A binder for the bacterial DUF5615 domain-containing protein faces a chemically mixed site. Much of it is made of loops, where nonpolar side chains lie among aspartates, an arginine and exposed backbone groups. The problem is to cover the greasy parts while giving the polar groups partners to replace the water they lose.

Target sequence: MKILIDMNLSPDWVAVFGRYNITAVHWSTVGDTREKDSVIMEWARTNGYIVFTHDLDFGSLLAATGANTPSVIQVRTQDILPSSIENIVISALNQFESSLFSGALLTVDKAQSRVRILPIKRG

Starting minibinder, 69 residues: QPLSEEMKRLIRRIRRKLGKRGRFLVTEAKRMYREKREELGMEPEKIAREFLEMFREKYPKYYDIFMEQ

Co-folded model of the target and the binder:
Amino acid sequence: MKILIDMNLSPDWVAVFGRYNITAVHWSTVGDTREKDSVIMEWARTNGYIVFTHDLDFGSLLAATGANTPSVIQVRTQDILPSSIENIVISALNQFESSLFSGALLTVDKAQSRVRILPIKRG
Amino acid sequence: QPLSEEMKRLIRRIRRKLGKRGRFLVTEAKRMYREKREELGMEPEKIAREFLEMFREKYPKYYDIFMEQ
């Protein structure tokens, strides 16, 4: 499992994922810090990364393009810092690991995590 | 504890300069303010300075954008 962390989430997540033997890179070490979401998403798809993000734009891109990959993890909690949500993020990754491998949109929430299998049908 | 005027200006600048990219920094600023006020009674101006020092040291690529004209 390889995770690409979007700019809207803390670079500290790299060390957090490392403690669980999950490979992660933060976009700030990969490309242009002002890069468009479509370019970030294509890089993730090409290099076999799951996108980890706080905003809805990657989910919207998945829906609009009908893409099967990359998988996207959307954090939808009020507090997005690792100290607050580490456990629910790791639990959701463990619960939905095979879906994330195959192509999924995982939404992480304090109450309940939800998964949608890619491709997303635009309604 | 309501945010001081100095912290509000700092957060406004983060949002203006960084947009979505600064979302976690806004969360960090608010958390640092709450914790330092509640746990230590620290003066708001000192909290803002400590946040900016951490911000510059830990997130230099974001700090560069934050400081642009």
């Amino acid at each position: 499992m390889k995770i690409l962390i979007d700019m809207n989430l803390s670079p500290d997540w790299v060390a957090v994922f490392g403690r669980y033997n999950i490979t992660a890179v933060h976009w700030s070490t990969v490309g242009d810090t002002r890069e468009k979401d479509s370019v970030i998403m294509e890089w993730a798809r090409t290099n076999g990364y799951i996108v980890f993000t706080h905003d809805l734009d990657f989910g919207s891109l998945l829906a609009a393009t009908g893409a099967n990959t990359p998988s996207v993890i959307q954090v939808r909690t009020q507090d997005i810092l690792p100290s607050s949500i580490e456990n629910i993020v790791i639990s959701a990754l463990n619960q939905f690991e095979s879906s994330l491998f195959s192509g999924a949109l995982l939404t992480v929430d304090k109450a309940q995590s939800r998964v949608r299998i890619l491709p997303i049908k635009r309604g | 504890q309501p945010l001081s005027e100095e912290m509000k200006r700092l957060i406004r600048r983060i949002r203006r300069k960084l947009g979505k990219r600064g979302r976690f920094l806004v969360t960090e600023a608010k958390r640092m303010y709450r914790e330092k006020r509640e746990e230590l009674g620290m003066e708001p101006e000192k909290i803002a300075r400590e946040f900016l020092e951490m911000f510059r040291e830990k997130y230099p690529k974001y700090y560069d954008i934050f400081m642009e004209q």

All the structures and binding effects described here come from computation, not from measurement. The binder meets the target through its second helix and a stretch running from the end of its third helix to its tail. Each mutant is built on the best design so far, called the baseline, and compared with it.

## Mutant 1: F24P

The predicted affinity of the F24P variant, set against the baseline, comes out far behind. In the binder's second helix, F24 rests against target residues N8, L9, S10, P11 and I80. With proline there, no reliable bound arrangement emerges. Proline removes the aromatic ring and also disrupts helical hydrogen bonding, so either effect could be responsible. F24 stays.

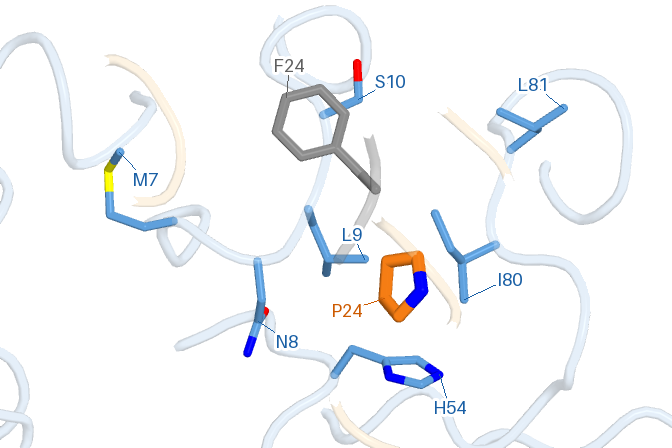
F24P is shown with the old side chain in gray, the new one in orange, and target residues including N8, L9, S10 and I80 in blue. These views use one predicted model apiece and draw its polar contacts as dashes; a bond that most other predictions lack is treated as absent in the text.

## Mutant 2: T27H and E68Y

With T27H and E68Y applied, binding is predicted to be roughly maintained. In the second helix, T27 touches the target's D79 and L81, and histidine adds I80. In the binder's tail, tyrosine gives up the salt bridge from E68 to target R34 and finds no lasting partner. A gain may be offsetting a loss, but this pair cannot separate them. Neither change is kept.

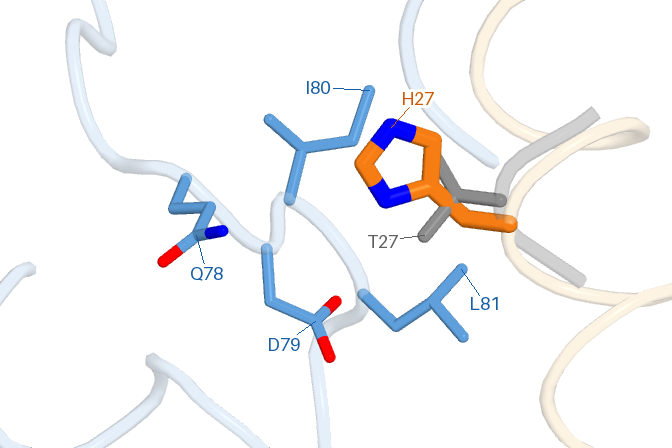
T27H is shown beside target residues Q78, D79, I80 and L81.

## Mutant 3: F24M and K58R

Modelled affinity after F24M and K58R stands far below that of the baseline. Methionine still reaches target S10 and I80 but loses N8, L9 and P11. In the third helix, arginine preserves the salt bridge that K58 makes with target D12, while binder Y62 gains contact with target P11. The missing ring is the likelier cause, though it is not isolated here. Both changes are dropped.

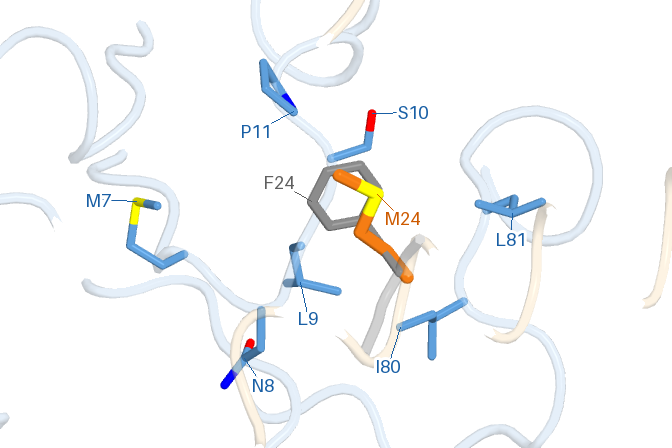
F24M is shown with the target's M7 to P11 stretch, I80 and L81.

## Mutant 4: K61D and E68Y

K61D with E68Y: a far worse binder, by prediction. From the fourth helix, K61 lies against target S28 and T33 and hydrogen bonds to the S28 backbone. The short aspartate only grazes them. Tyrosine again forfeits the salt bridge to target R34, although binder Q69 picks up a hydrogen bond there, and binder T27 loses target D79. Giving up two polar links together plausibly explains the drop, and the baseline stands.

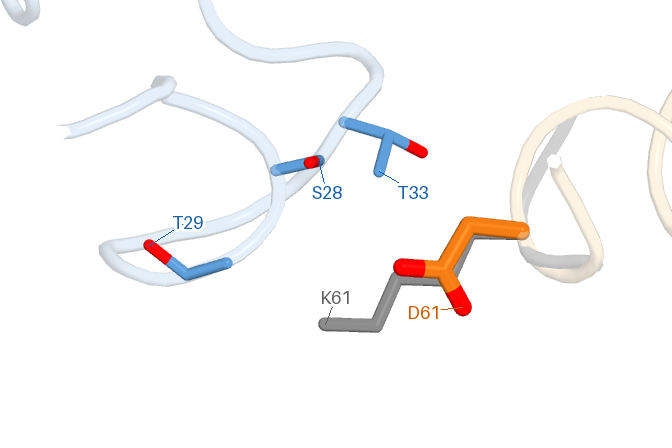
K61D is shown near target residues S28, T29 and T33.

## Mutant 5: K58I and E68D

Set against the baseline, the K58I and E68D variant comes out far behind in computed affinity. Isoleucine has no charge to pair with target D12. Aspartate keeps the charge of E68 but is one carbon shorter, and in this model it makes no stable contact with target R34. The loss of both salt bridges is a likely explanation. Neither change goes forward.

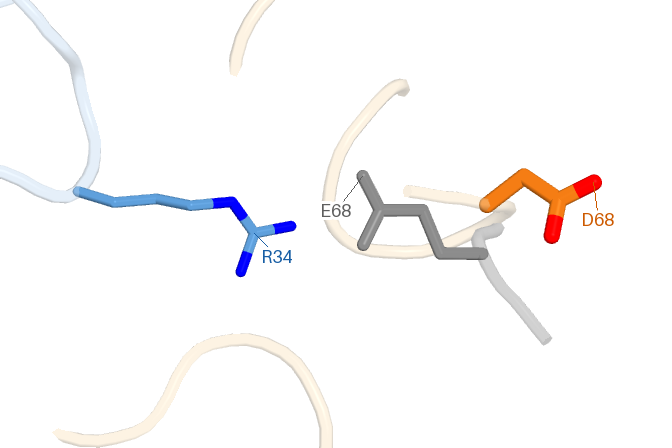
E68D is shown with target residue R34.

## Mutant 6: R23E

With R23E applied, binding is expected to hold about steady. R23, in the second helix, hydrogen bonds to target H54 and leans on both H54 and I80. Glutamate retains only the packing against H54. Tolerance of a full charge reversal suggests that the arginine brings little net benefit, despite its contacts. With no gain, the baseline is unchanged.

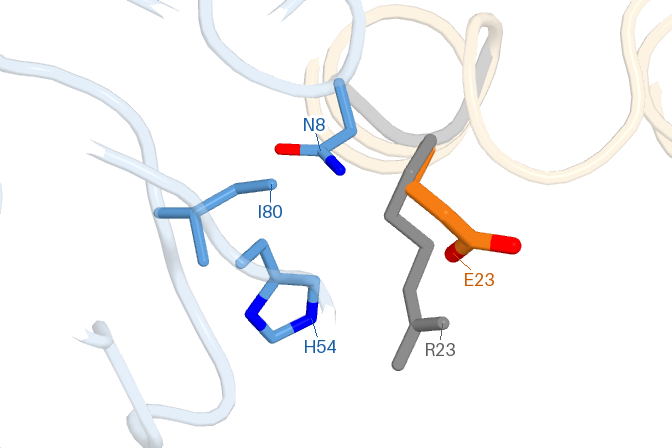
R23E is shown among target residues N8, H54 and I80.

## Mutant 7: E68W

Predicted affinity after E68W stands below that of the baseline. Tryptophan loses the salt bridge to target R34 and settles on nothing else. A new bridge between binder R31 and target D79 apparently fails to compensate. A large ring offers little unless it has a surface to lie against, and E68 is retained.

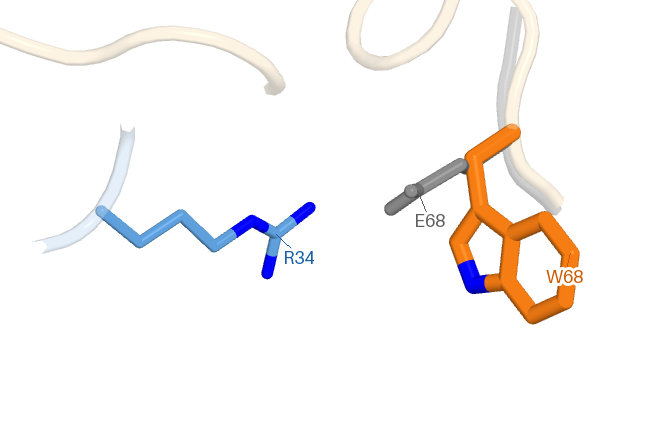
E68W is shown with target residue R34.

## Mutant 8: I65L

I65L: essentially no change in predicted binding. Both isomers rest against target R34 from the fourth helix. Elsewhere, binder Y62 gains target P11, while binder F24 and T27 lose target N8 and D79, respectively. The position seems indifferent to where its side chain branches, and I65 stays.

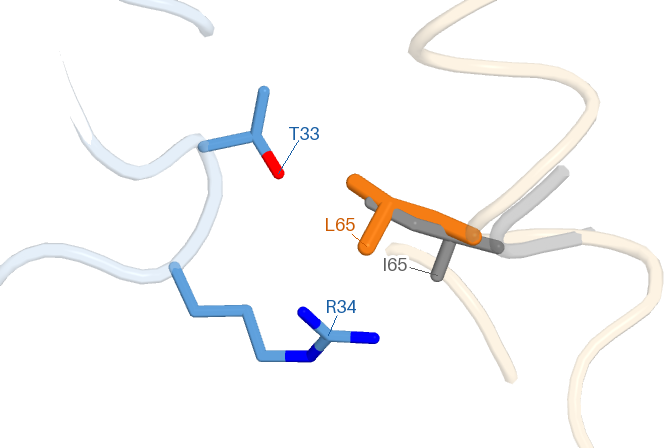
I65L is shown beside target residues T33 and R34.

## Mutant 9: E68F

The computed affinity of the E68F variant comes out behind the baseline's. Phenylalanine surrenders the salt bridge and makes no persistent contact with the target. Aromatic rings can stack on arginine, but none of those tried here does so with target R34, which appears better served by a carboxylate. The change is discarded.

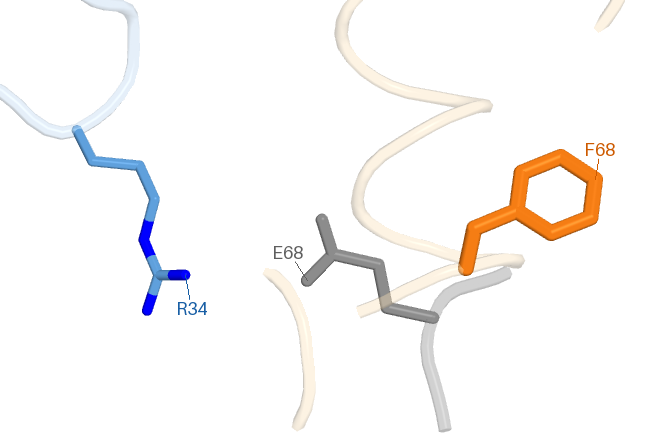
E68F is shown with target residue R34.

## Mutant 10: F24L

With F24L applied, predicted binding is sharply reduced. The contacts of F24 with the target's N8 to P11 stretch and I80 give way to a complex that cannot be placed with confidence. Leucine is nonpolar and comfortable in a helix, so those properties alone seem insufficient. This patch probably needs the broad, flat ring, which the baseline keeps.

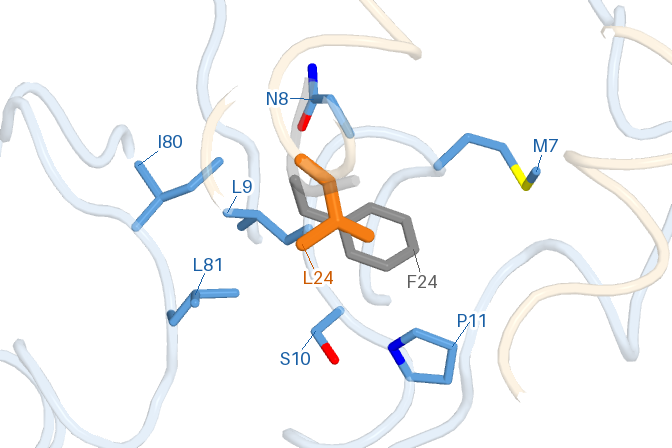
F24L is shown with target residues including N8, L9, S10, P11 and I80.

## Mutant 11: R23H

Modelled affinity after R23H stands about level with that of the baseline. Histidine reproduces the hydrogen bond to target H54 and the packing against H54 and I80, while binder T27 loses target D79. Since glutamate does about as well without that bond, the bond probably contributes little. The change is not adopted.

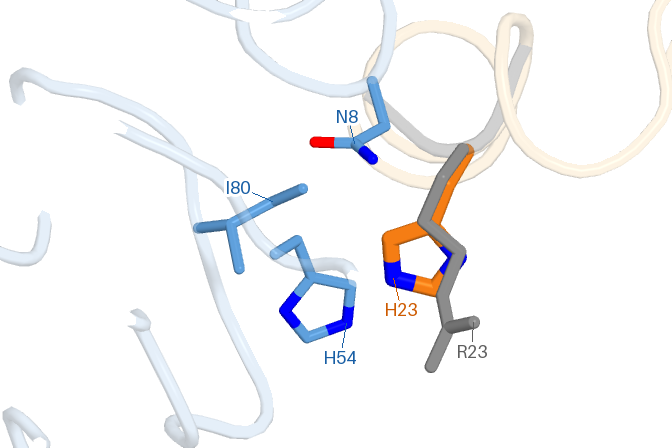
R23H is shown among target residues N8, H54 and I80.

## Mutant 12: Y59I

Y59I: a much weaker binder, as modelled. From the loop between the third and fourth helices, Y59 covers target P11 and hydrogen bonds to target D12. Isoleucine leaves no dependable binding geometry. Tyrosine likely suits this spot by doing two jobs, offering a ring to the proline and a hydroxyl to the aspartate. Y59 stays.

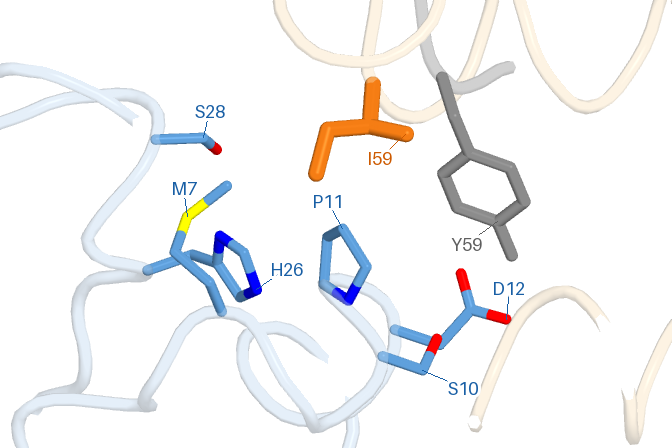
Y59I is shown with target residues including S10, P11, D12 and H26.

## Mutant 13: R31Q

The predicted affinity of the R31Q variant, set against the baseline, comes out ahead. In the second helix, R31 lies against target L81 and hydrogen bonds to target S83, whereas glutamine only brushes them. The contacts do not explain the gain, a reminder that a residue can touch less while the design fares better. R31Q enters the baseline.

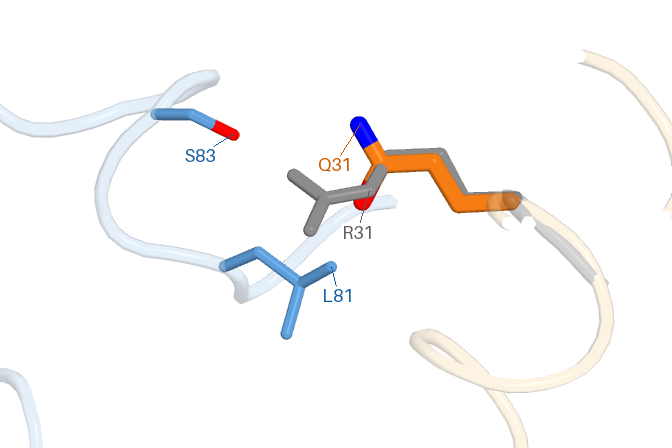
R31Q is shown beside target residues L81 and S83.

## Mutant 14: K58Y

With K58Y applied to the new baseline, binding is expected to be reduced. Tyrosine loses the salt bridge to target D12 and has no consistent contact of its own. Binder Y59 gains a hydrogen bond to D12, and binder R21 gains one to the backbone of target E35, but these seem not to replace the charge pair. K58 is retained.

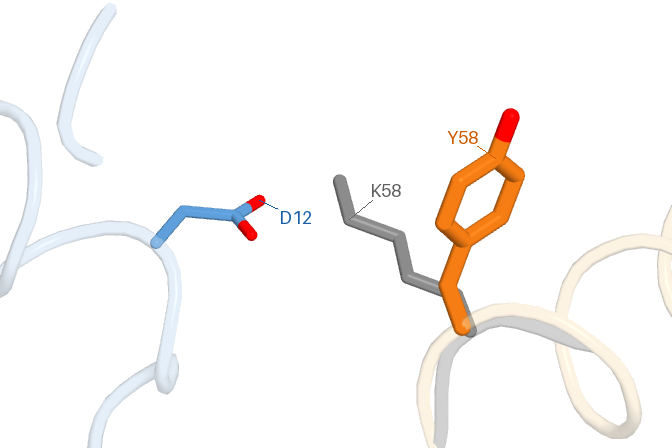
K58Y is shown with target residue D12.

## Mutant 15: K20Y and F24M

Computed affinity after K20Y and F24M stands far below that of the baseline. In the current baseline, K20 reaches from the second helix to pair with target D37, D55 and D57. F24 covers target N8 to P11 and shares a backbone hydrogen bond with N8. The mutant has no trustworthy placement on the target. Uncoupling an acidic cluster and removing the ring could both hurt, and their shares are unknown. Both changes are dropped.

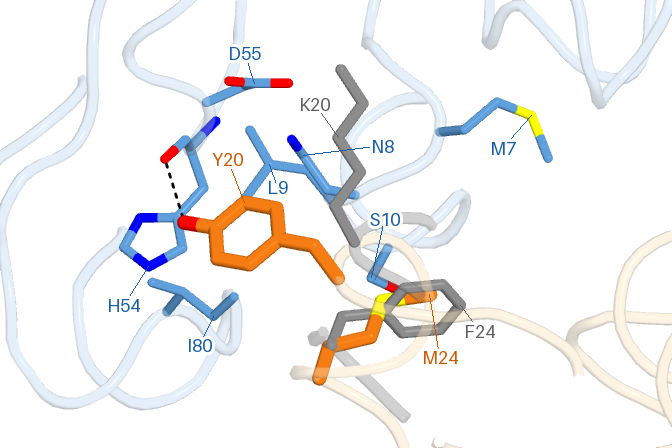
F24M and K20Y are shown with target residues including N8, S10, H54, D55 and I80.

## Mutant 16: K58H and E68D

K58H with E68D: a worse binder, by prediction. This time aspartate does keep the salt bridge to target R34, so the shorter acid can reach. Histidine, mostly uncharged at neutral pH, loses target D12. Several other contacts shift, but that missing bridge is the likeliest cause, in line with K58Y. The baseline stands.

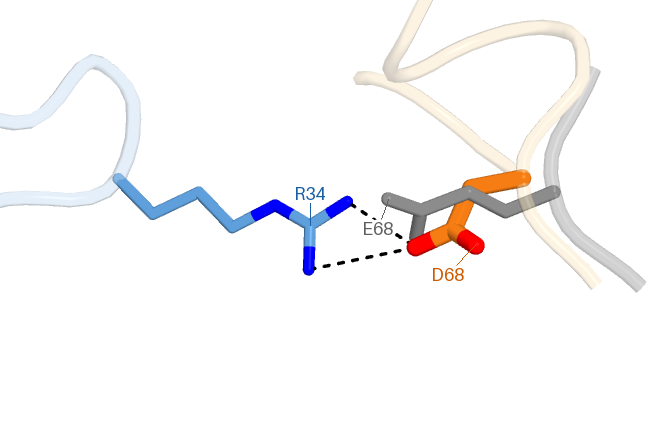
E68D is shown with target residue R34.

## Mutant 17: R23A and T27N

Against the baseline, the R23A and T27N variant comes out ahead in modelled affinity. Alanine gives up the arginine's hydrogen bond to the backbone of target Q78 and most of its packing against H54 and I80. Where T27 touches only target L81, asparagine also meets D79 and hydrogen bonds to the I80 backbone. Binder F24 regains target I80, and binder Q31 bonds to target S83.

An amide is a natural partner for exposed loop backbone, and trimming the arginine may help the helix settle. Neither change is tested alone, so the credit belongs to the pair, and both enter the baseline.

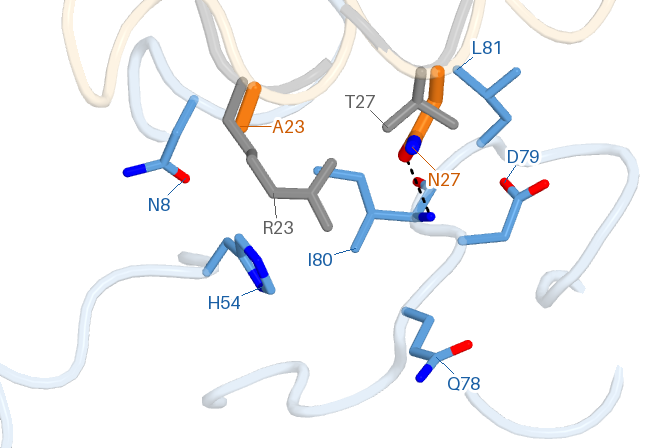
T27N and R23A are shown with target residues including H54, Q78, D79, I80 and L81.

## Mutant 18: Q31R

With Q31R applied, predicted binding is more or less maintained. Glutamine and the restored arginine both lie against target L81 and hydrogen bond to target S83. The earlier advantage of glutamine is not evident alongside A23 and N27, suggesting that its value depends on its neighbours. Q31 stays.

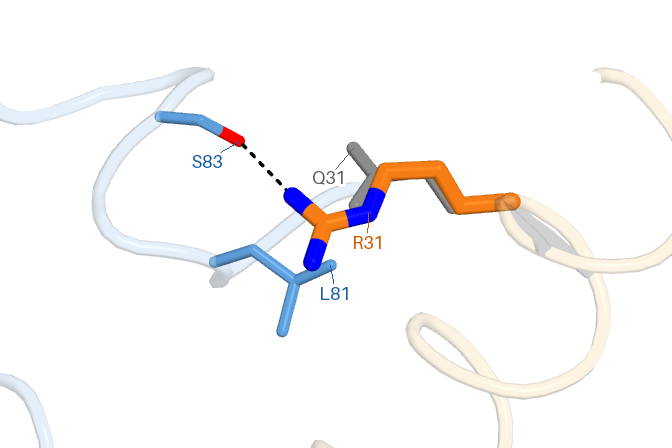
Q31R is shown beside target residues L81 and S83.

## Mutant 19: R21K and I65E

Expected affinity after R21K and I65E stands roughly level with that of the baseline. R21, in the second helix, rests on target M7 and R34. Lysine keeps M7 and bonds to the backbone of target T33, but puts its positive charge near R34. Glutamate preserves the packing of I65 against R34 and adds a salt bridge, while binder F24 loses its backbone bond to target N8. Gains and losses may cancel, and neither change is kept.

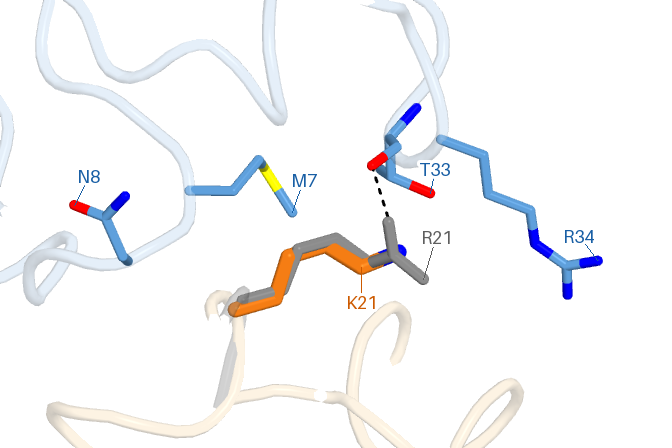
R21K is shown with target residues M7, N8, T33 and R34.

## What the target asks of a binder

The best design carries R23A, T27N and R31Q, and it is predicted to bind far better than the starting design, with a confidently modelled interface.

Final sequence: QPLSEEMKRLIRRIRRKLGKRGAFLVNEAKQMYREKREELGMEPEKIAREFLEMFREKYPKYYDIFMEQ

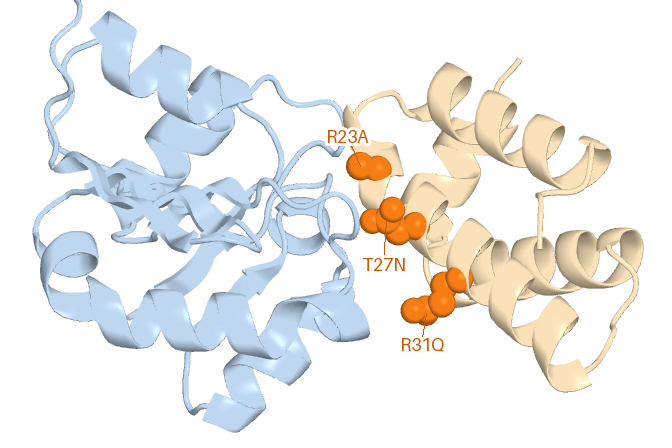
The final complex is shown with the target in pale blue, the binder in pale orange, and side chains that differ from the start as orange spheres.

The predictions favor two aromatic anchors on the binder: phenylalanine at 24, against the target's N8 to P11 stretch and I80, and tyrosine at 59, over target P11. Around them they favor complementary charges, with a positive side chain at 58 for target D12 and an acid at 68 for target R34. Binder K20, facing target D55 and D57, and K61, bonded to the backbone of target S28, look worth keeping, although each is changed only in combination. Binder Y62 packs and hydrogen bonds with target M7 and H26, but its importance is untested.

Along the target's Q78 to S83 stretch, the favored combination is a small residue at binder position 23 with asparagine at 27, and either glutamine or arginine then serves at 31. Positions 21 and 65 show some latitude. The changes to avoid are those that replace an aromatic anchor with a nonaromatic side chain, or trade a salt bridge for bulk that has nothing to rest on.